Interviewer: The target is the molybdopterin synthase sulfur carrier subunit from Alphaproteobacteria: MRIRYFARIREQVGIAQEDVALPQNLSTIGDFVDWLEARGDNFARALADRNAVRVAVDQLHREHDEALDPKALEIALFPPMTGG

The starting binder is a nanobody, numbered sequentially along its chain: QVQLVESGGGPVEAGGSLRLSCAASGRTDSIEYMAWFRQAPGKEREFLSVLRWRSGSASIADSVKGRFTMSRDPAKITVYLQMNGLKPEDTAVYYCAALDYLLEEFRRHPEFYLDWGQGTQVTVSS

The predicted pose of the binder on its target:
């Protein structure tokens, strides 16, 4: 699994991307964000406001209550944008 | 990583035309979007145009629609910004950028672009 971080979230996390092994118990996008938030202080700060965290799975925007596809190859985290 | 080199800037009289070029090298197989931005003194970086690399389809900001067009040469891995009817308010540093992620929400926002040229100055005299 590859994780990509963009914009403010990239700046706060401190890296642009990483490869990780996900725990087997992550059911939703929100569960993934919870797991990621717990990894350290920089992640906790970057992800503290869930309304300020958008997620794309394999380049498709997903809501936090949606199921995490177990076959997903890439997850991107980015702040909400006005317009676009 | 992608290295970007802009060229074609310089002084021009109002009403004149310029064509900017941006040549890409390095990991160019990763490019999904290429874009032009500009930054006038004391202002934030402004979106001008974006091209979806694989299709060649371009989108132009409303503020310059009808005067600016974006195109590519896939053989040279180069994008162009044709600027016509230039005005003093077009005076700025013009930047080329590349994005390796295909998400429409990103394409007009400079904060999502990771690879940038150093910029080329365009100065439009009245």

Designer: Every structure and change in binding here comes from computation, with nothing measured.

Interviewer: The binder's Y101, in CDR3, rests against the target's F6, Q59, E74 and A76. How does Y101W affect the predicted favourability of binding?

Designer: It goes down, so the starting design remains our template. The candidate cannot be placed reliably on the target, perhaps because tryptophan's double ring is too bulky here.

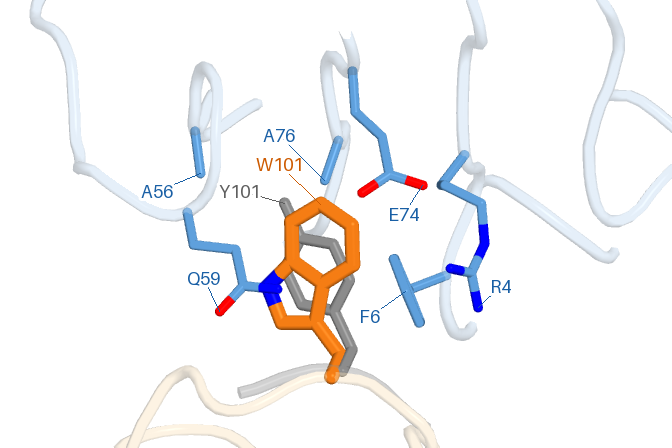
Y101W near target F6, Q59, E74 and A76, with the old side chain gray, the new one orange and target residues blue. Each close-up shows one of several predicted models, with close polar atoms joined by dashes; the description keeps to bonds found in a majority of the models.

Interviewer: E105, also in CDR3, only grazes the target's H61, F78 and M81. What consequence does E105M have?

Designer: Predicted binding becomes stronger, and this becomes the template. Methionine settles against those same residues. A flexible, nonpolar chain probably suits this largely hydrophobic patch better than a carboxylate, which is costly to strip of water.

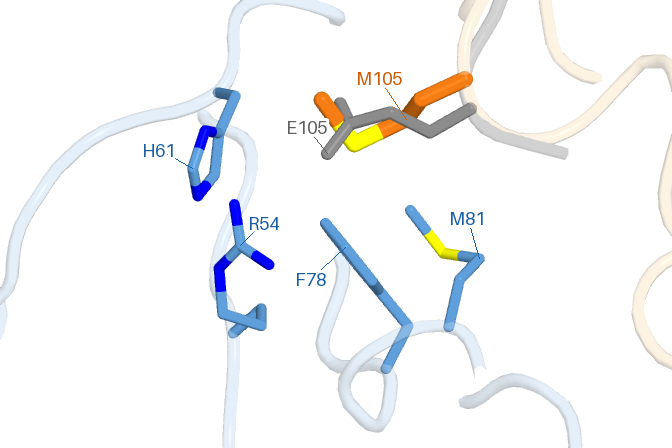
E105M near target H61, F78 and M81.

Interviewer: In CDR3, D100 forms a salt bridge with the target's R4, and L102 brushes its Q59. Is D100W with L102Y a help, a hindrance or neither?

Designer: A major predicted hindrance, with no dependable binding pose. Tryptophan cannot replace the charge pairing with R4, a plausible cause, though the tyrosine may share the blame.

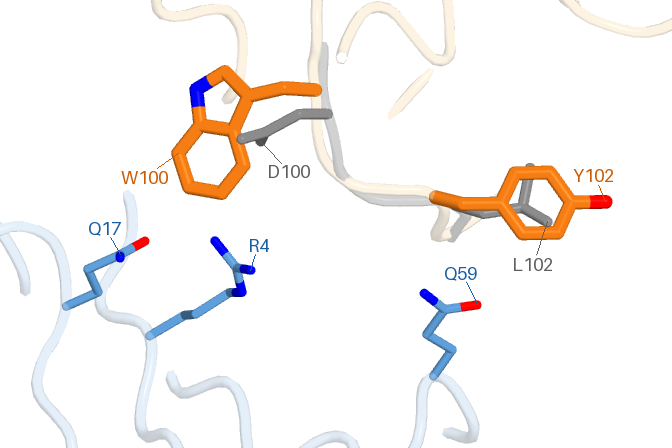
D100W and L102Y near target R4 and Q59.

Interviewer: The binder's L103 lies against the target's F78. Does L103S leave binding unchanged?

Designer: No, predicted binding goes down. Serine makes no lasting contact, and the binder's M105 loses the target's H61. Serine seems too small and polar to cover this surface.

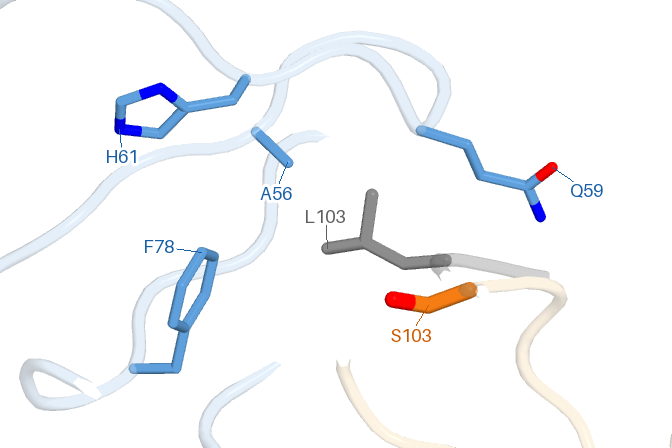
L103S near target H61 and F78.

Interviewer: H109, further along CDR3, touches the target's M81. How does H109W affect binding?

Designer: It is predicted to be essentially unaffected, so we keep the template. Tryptophan covers M81 and reaches the target's T82 and G83, while neighbouring binder residues gain some contacts and lose others, including M105's with M81. These changes may cancel out.

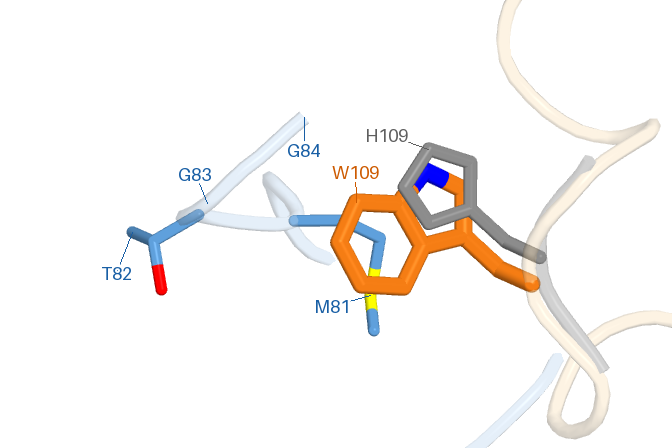
H109W near target M81, T82 and G83.

Interviewer: What follows from combining Y101F, L102F and M105L? In the template, Y101 meets the target's F6, Q59 and A76, L102 skims Q59, and M105 meets H61, F78 and M81.

Designer: Predicted binding becomes weaker. F101 touches the target's R4, F6, E74 and A76 but leaves Q59, which F102 now covers. L105 keeps only M81. Losing methionine's reach or tyrosine's hydroxyl could matter, but the effects cannot be separated.

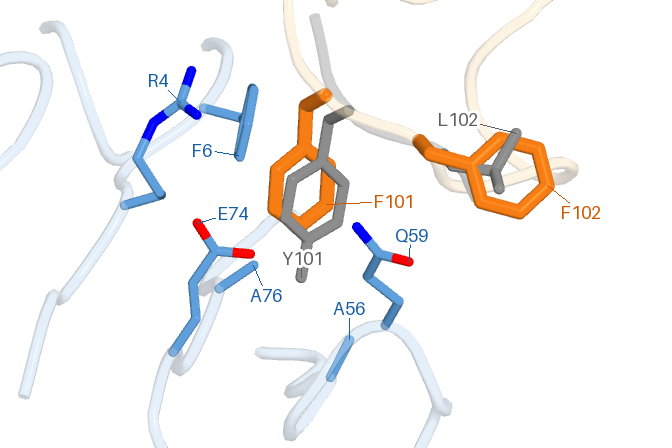
Y101F and L102F near target R4, F6, Q59, E74 and A76.

Interviewer: What is your verdict on L103F, R108K and H109Y together? L103 touches the target's F78, H109 its M81, and R108 has no stable contact.

Designer: A predicted help, and the template takes all three. F103 spreads across the target's A56, Q59, L60, H61 and F78, though the binder's M105 gives up F78. Y109 stays on M81, and K108 remains uninvolved. The phenylalanine's broad nonpolar face is a plausible explanation, but no mutation is isolated here.

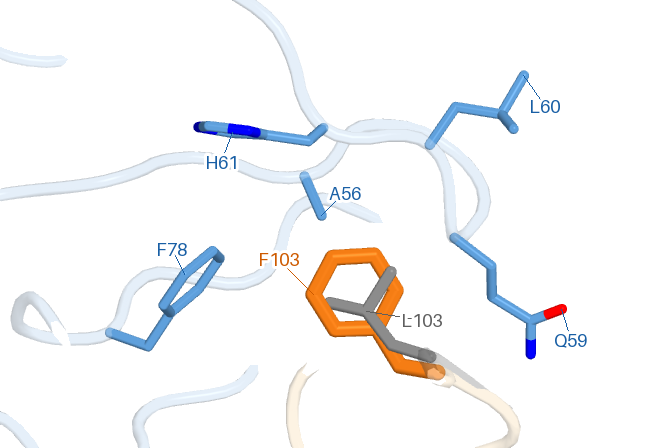
L103F near target A56, Q59, L60, H61 and F78.

Interviewer: Neither D29 in CDR1 nor R107 in CDR3 consistently touches the target. Do D29E and R107E leave binding unchanged?

Designer: No, predicted binding goes up, and both join the template. Neither glutamate engages the target, so contacts do not explain it. The binder's more negative charge might contribute, but that is speculation.

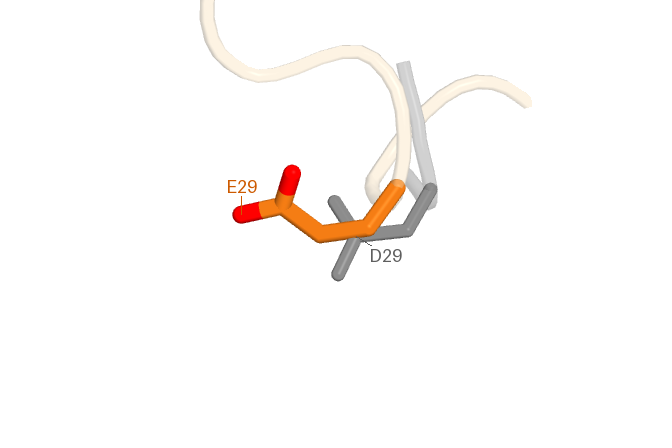
D29E, with no target residue close enough to draw.

Interviewer: I31 in CDR1 and A58 in CDR2 also lack lasting target contacts. How do I31L and A58P affect the favourability of binding?

Designer: It is about the same in the prediction, so neither is kept. Both new residues stay out of the interface. Elsewhere, the binder's Y101 gains the target's R4 while F103 loses L60.

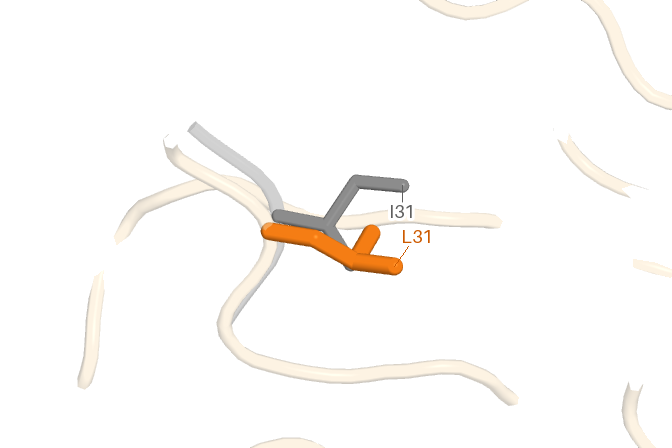
I31L, with no target residue close enough to draw.

Interviewer: The binder's own R54, in CDR2, has no regular partner on the target. What consequence does R54K have?

Designer: Essentially none is predicted, and the template stands. Lysine preserves the positive charge and likewise finds no partner.

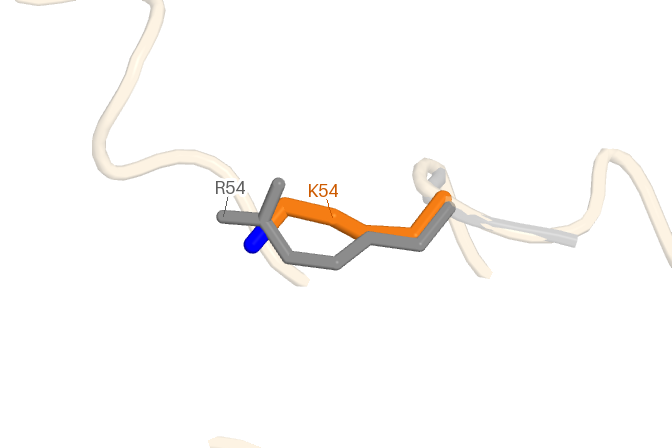
Binder mutation R54K, with no target residue close enough to draw.

Interviewer: In CDR3, F106 nestles against the target's F6, F78 and M81, and L114 against its R10. Do F106W and L114N help, hinder or do neither?

Designer: They hinder predicted binding severely. W106 keeps the same partners, but N114 leaves R10 and only skims the target's R4 and F6. The binder's F103 also loses L60, and M105 loses H61. The larger ring may displace the loop, or asparagine may lack the nonpolar surface to lie along the arginine's side chain.

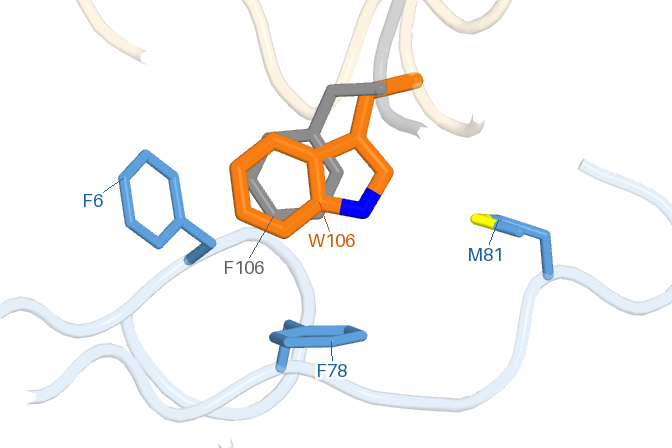
F106W near target F6, F78 and M81.

Interviewer: Y101 touches the target's F6, Q59, E74 and A76, F103 spans its A56, Q59, L60, H61 and F78, and Y109 meets its M81. Do Y101I, F103Y and Y109M together leave binding unchanged?

Designer: No, predicted binding drops sharply, and no trustworthy pose emerges. Isoleucine and methionine each replace a flat ring, while tyrosine adds a hydroxyl that may be awkward to bury. Any of these could be responsible.

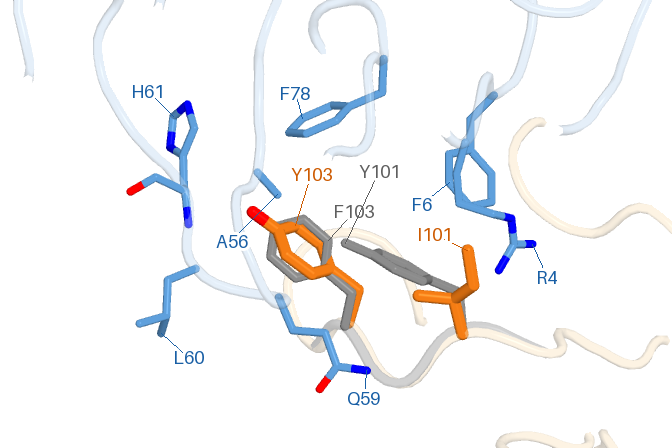
F103Y and Y101I laid onto the template's pose, near target F6, Q59, H61 and F78.

Interviewer: The binder's I31, and R52 and R54 in CDR2, make no persistent target contact. How is binding affected by I31L, R52N and R54K?

Designer: It is predicted to be roughly unaffected, so the template stays. None of the replacements engages the target. Removing a positive charge brings no gain here, which cautions against a simple rule about net charge.

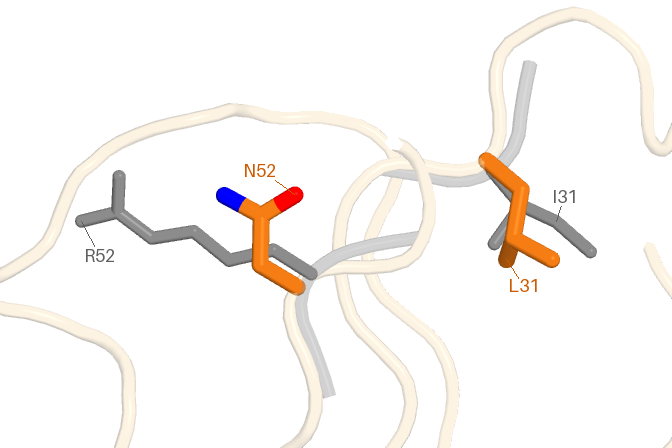
I31L and R52N, with no target residue close enough to draw.

Interviewer: What do the reversions F103L and Y109H do? They replace the ring spanning the target's A56, Q59, L60, H61 and F78, and the ring on its M81.

Designer: Predicted binding becomes weaker. L103 reaches only F78, which the binder's M105 also regains, and H109 still touches M81. Since K108 remains, this supports the F103 and Y109 pair as useful. The shrunken contact patch suggests position 103 matters more, without proving it.

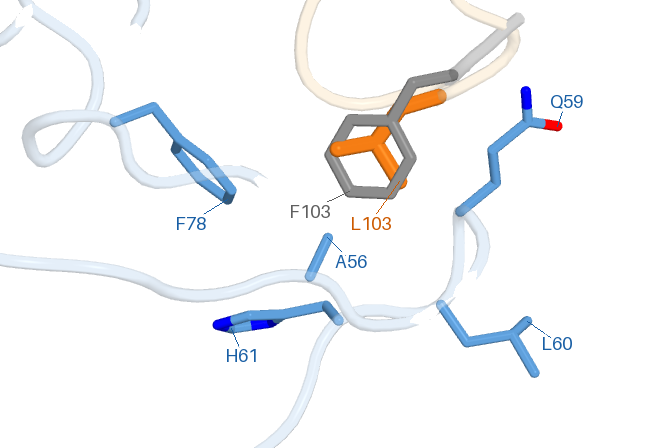
F103L near target A56, Q59, L60, H61 and F78.

Interviewer: Y33 in CDR1 has no sustained contact with the target. What is your verdict on Y33L?

Designer: Neither help nor hindrance in the prediction, and it is not kept. Leucine stays out of contact too. The binder's M105 picks up the target's F78 while F106 loses M81, apparently an even trade.

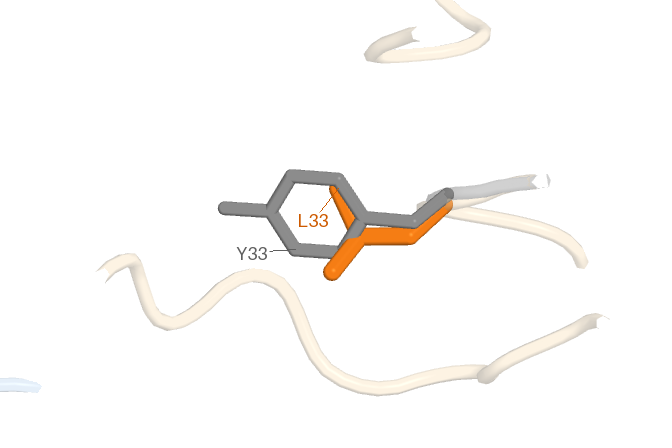
Y33L, with no target residue close enough to draw.

Interviewer: The binder's Y109 leans on the target's M81. Does Y109R leave binding unchanged?

Designer: No, predicted binding goes down. Arginine keeps M81 and hydrogen bonds to the backbone of the target's T82, but the binder's E111 loses its hydrogen bonds to T82's backbone and side chain. The new bond seems to come at the expense of existing ones.

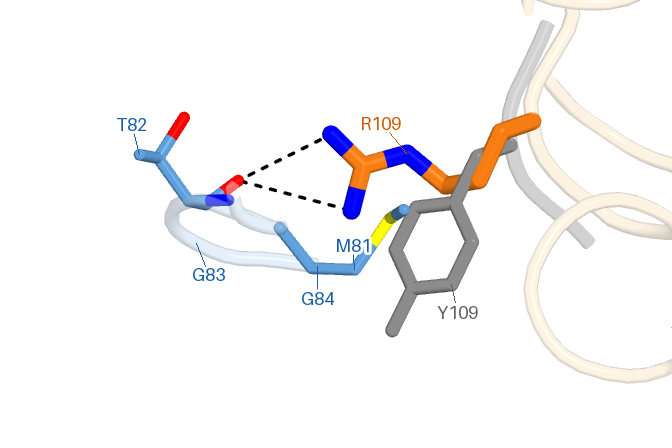
Y109R near target M81 and T82.

Interviewer: Which candidate comes out best overall?

Designer: The template carrying D29E, L103F, E105M, R107E, R108K and H109Y. It has a confidently modelled interface and is predicted to bind far better than the starting design: QVQLVESGGGPVEAGGSLRLSCAASGRTESIEYMAWFRQAPGKEREFLSVLRWRSGSASIADSVKGRFTMSRDPAKITVYLQMNGLKPEDTAVYYCAALDYLFEMFEKYPEFYLDWGQGTQVTVSS

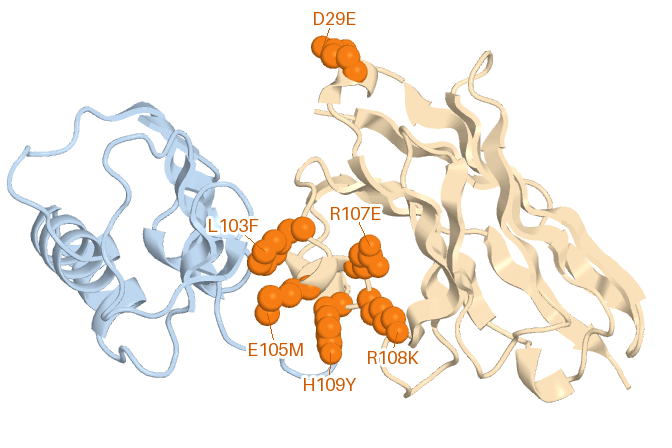
The final complex, with the target pale blue, the binder pale orange and side chains that differ from the start as orange spheres.

Interviewer: What does this target want from a binder?

Designer: The predictions favor a CDR3 that covers the surface around the target's F6, F78 and M81 with well-fitted aromatic and nonpolar side chains. In the binder, that means tyrosine at 101 against the target's F6, Q59, E74 and A76, phenylalanine at 103 reaching from A56 to F78, and flexible methionine at 105 beside H61 and M81. F106 and F112 share the target's F6 and M81, and an uncharged ring at 109 also covers M81.

Around these, the favored binder keeps D100 paired with the target's R4, E111 hydrogen bonded to T82, and L114 against R10, though D100 and L114 are only changed alongside other mutations and E111 never is. E29 and E107 are favored as a pair for unclear reasons, while the other CDR1 and CDR2 mutations make little difference.

The predictions argue against tryptophan at 101, a small polar residue at 103, glutamate at 105 and arginine at 109, and they counsel caution with tryptophan at 100 or 106. An added contact is worth judging by what its neighbours lose.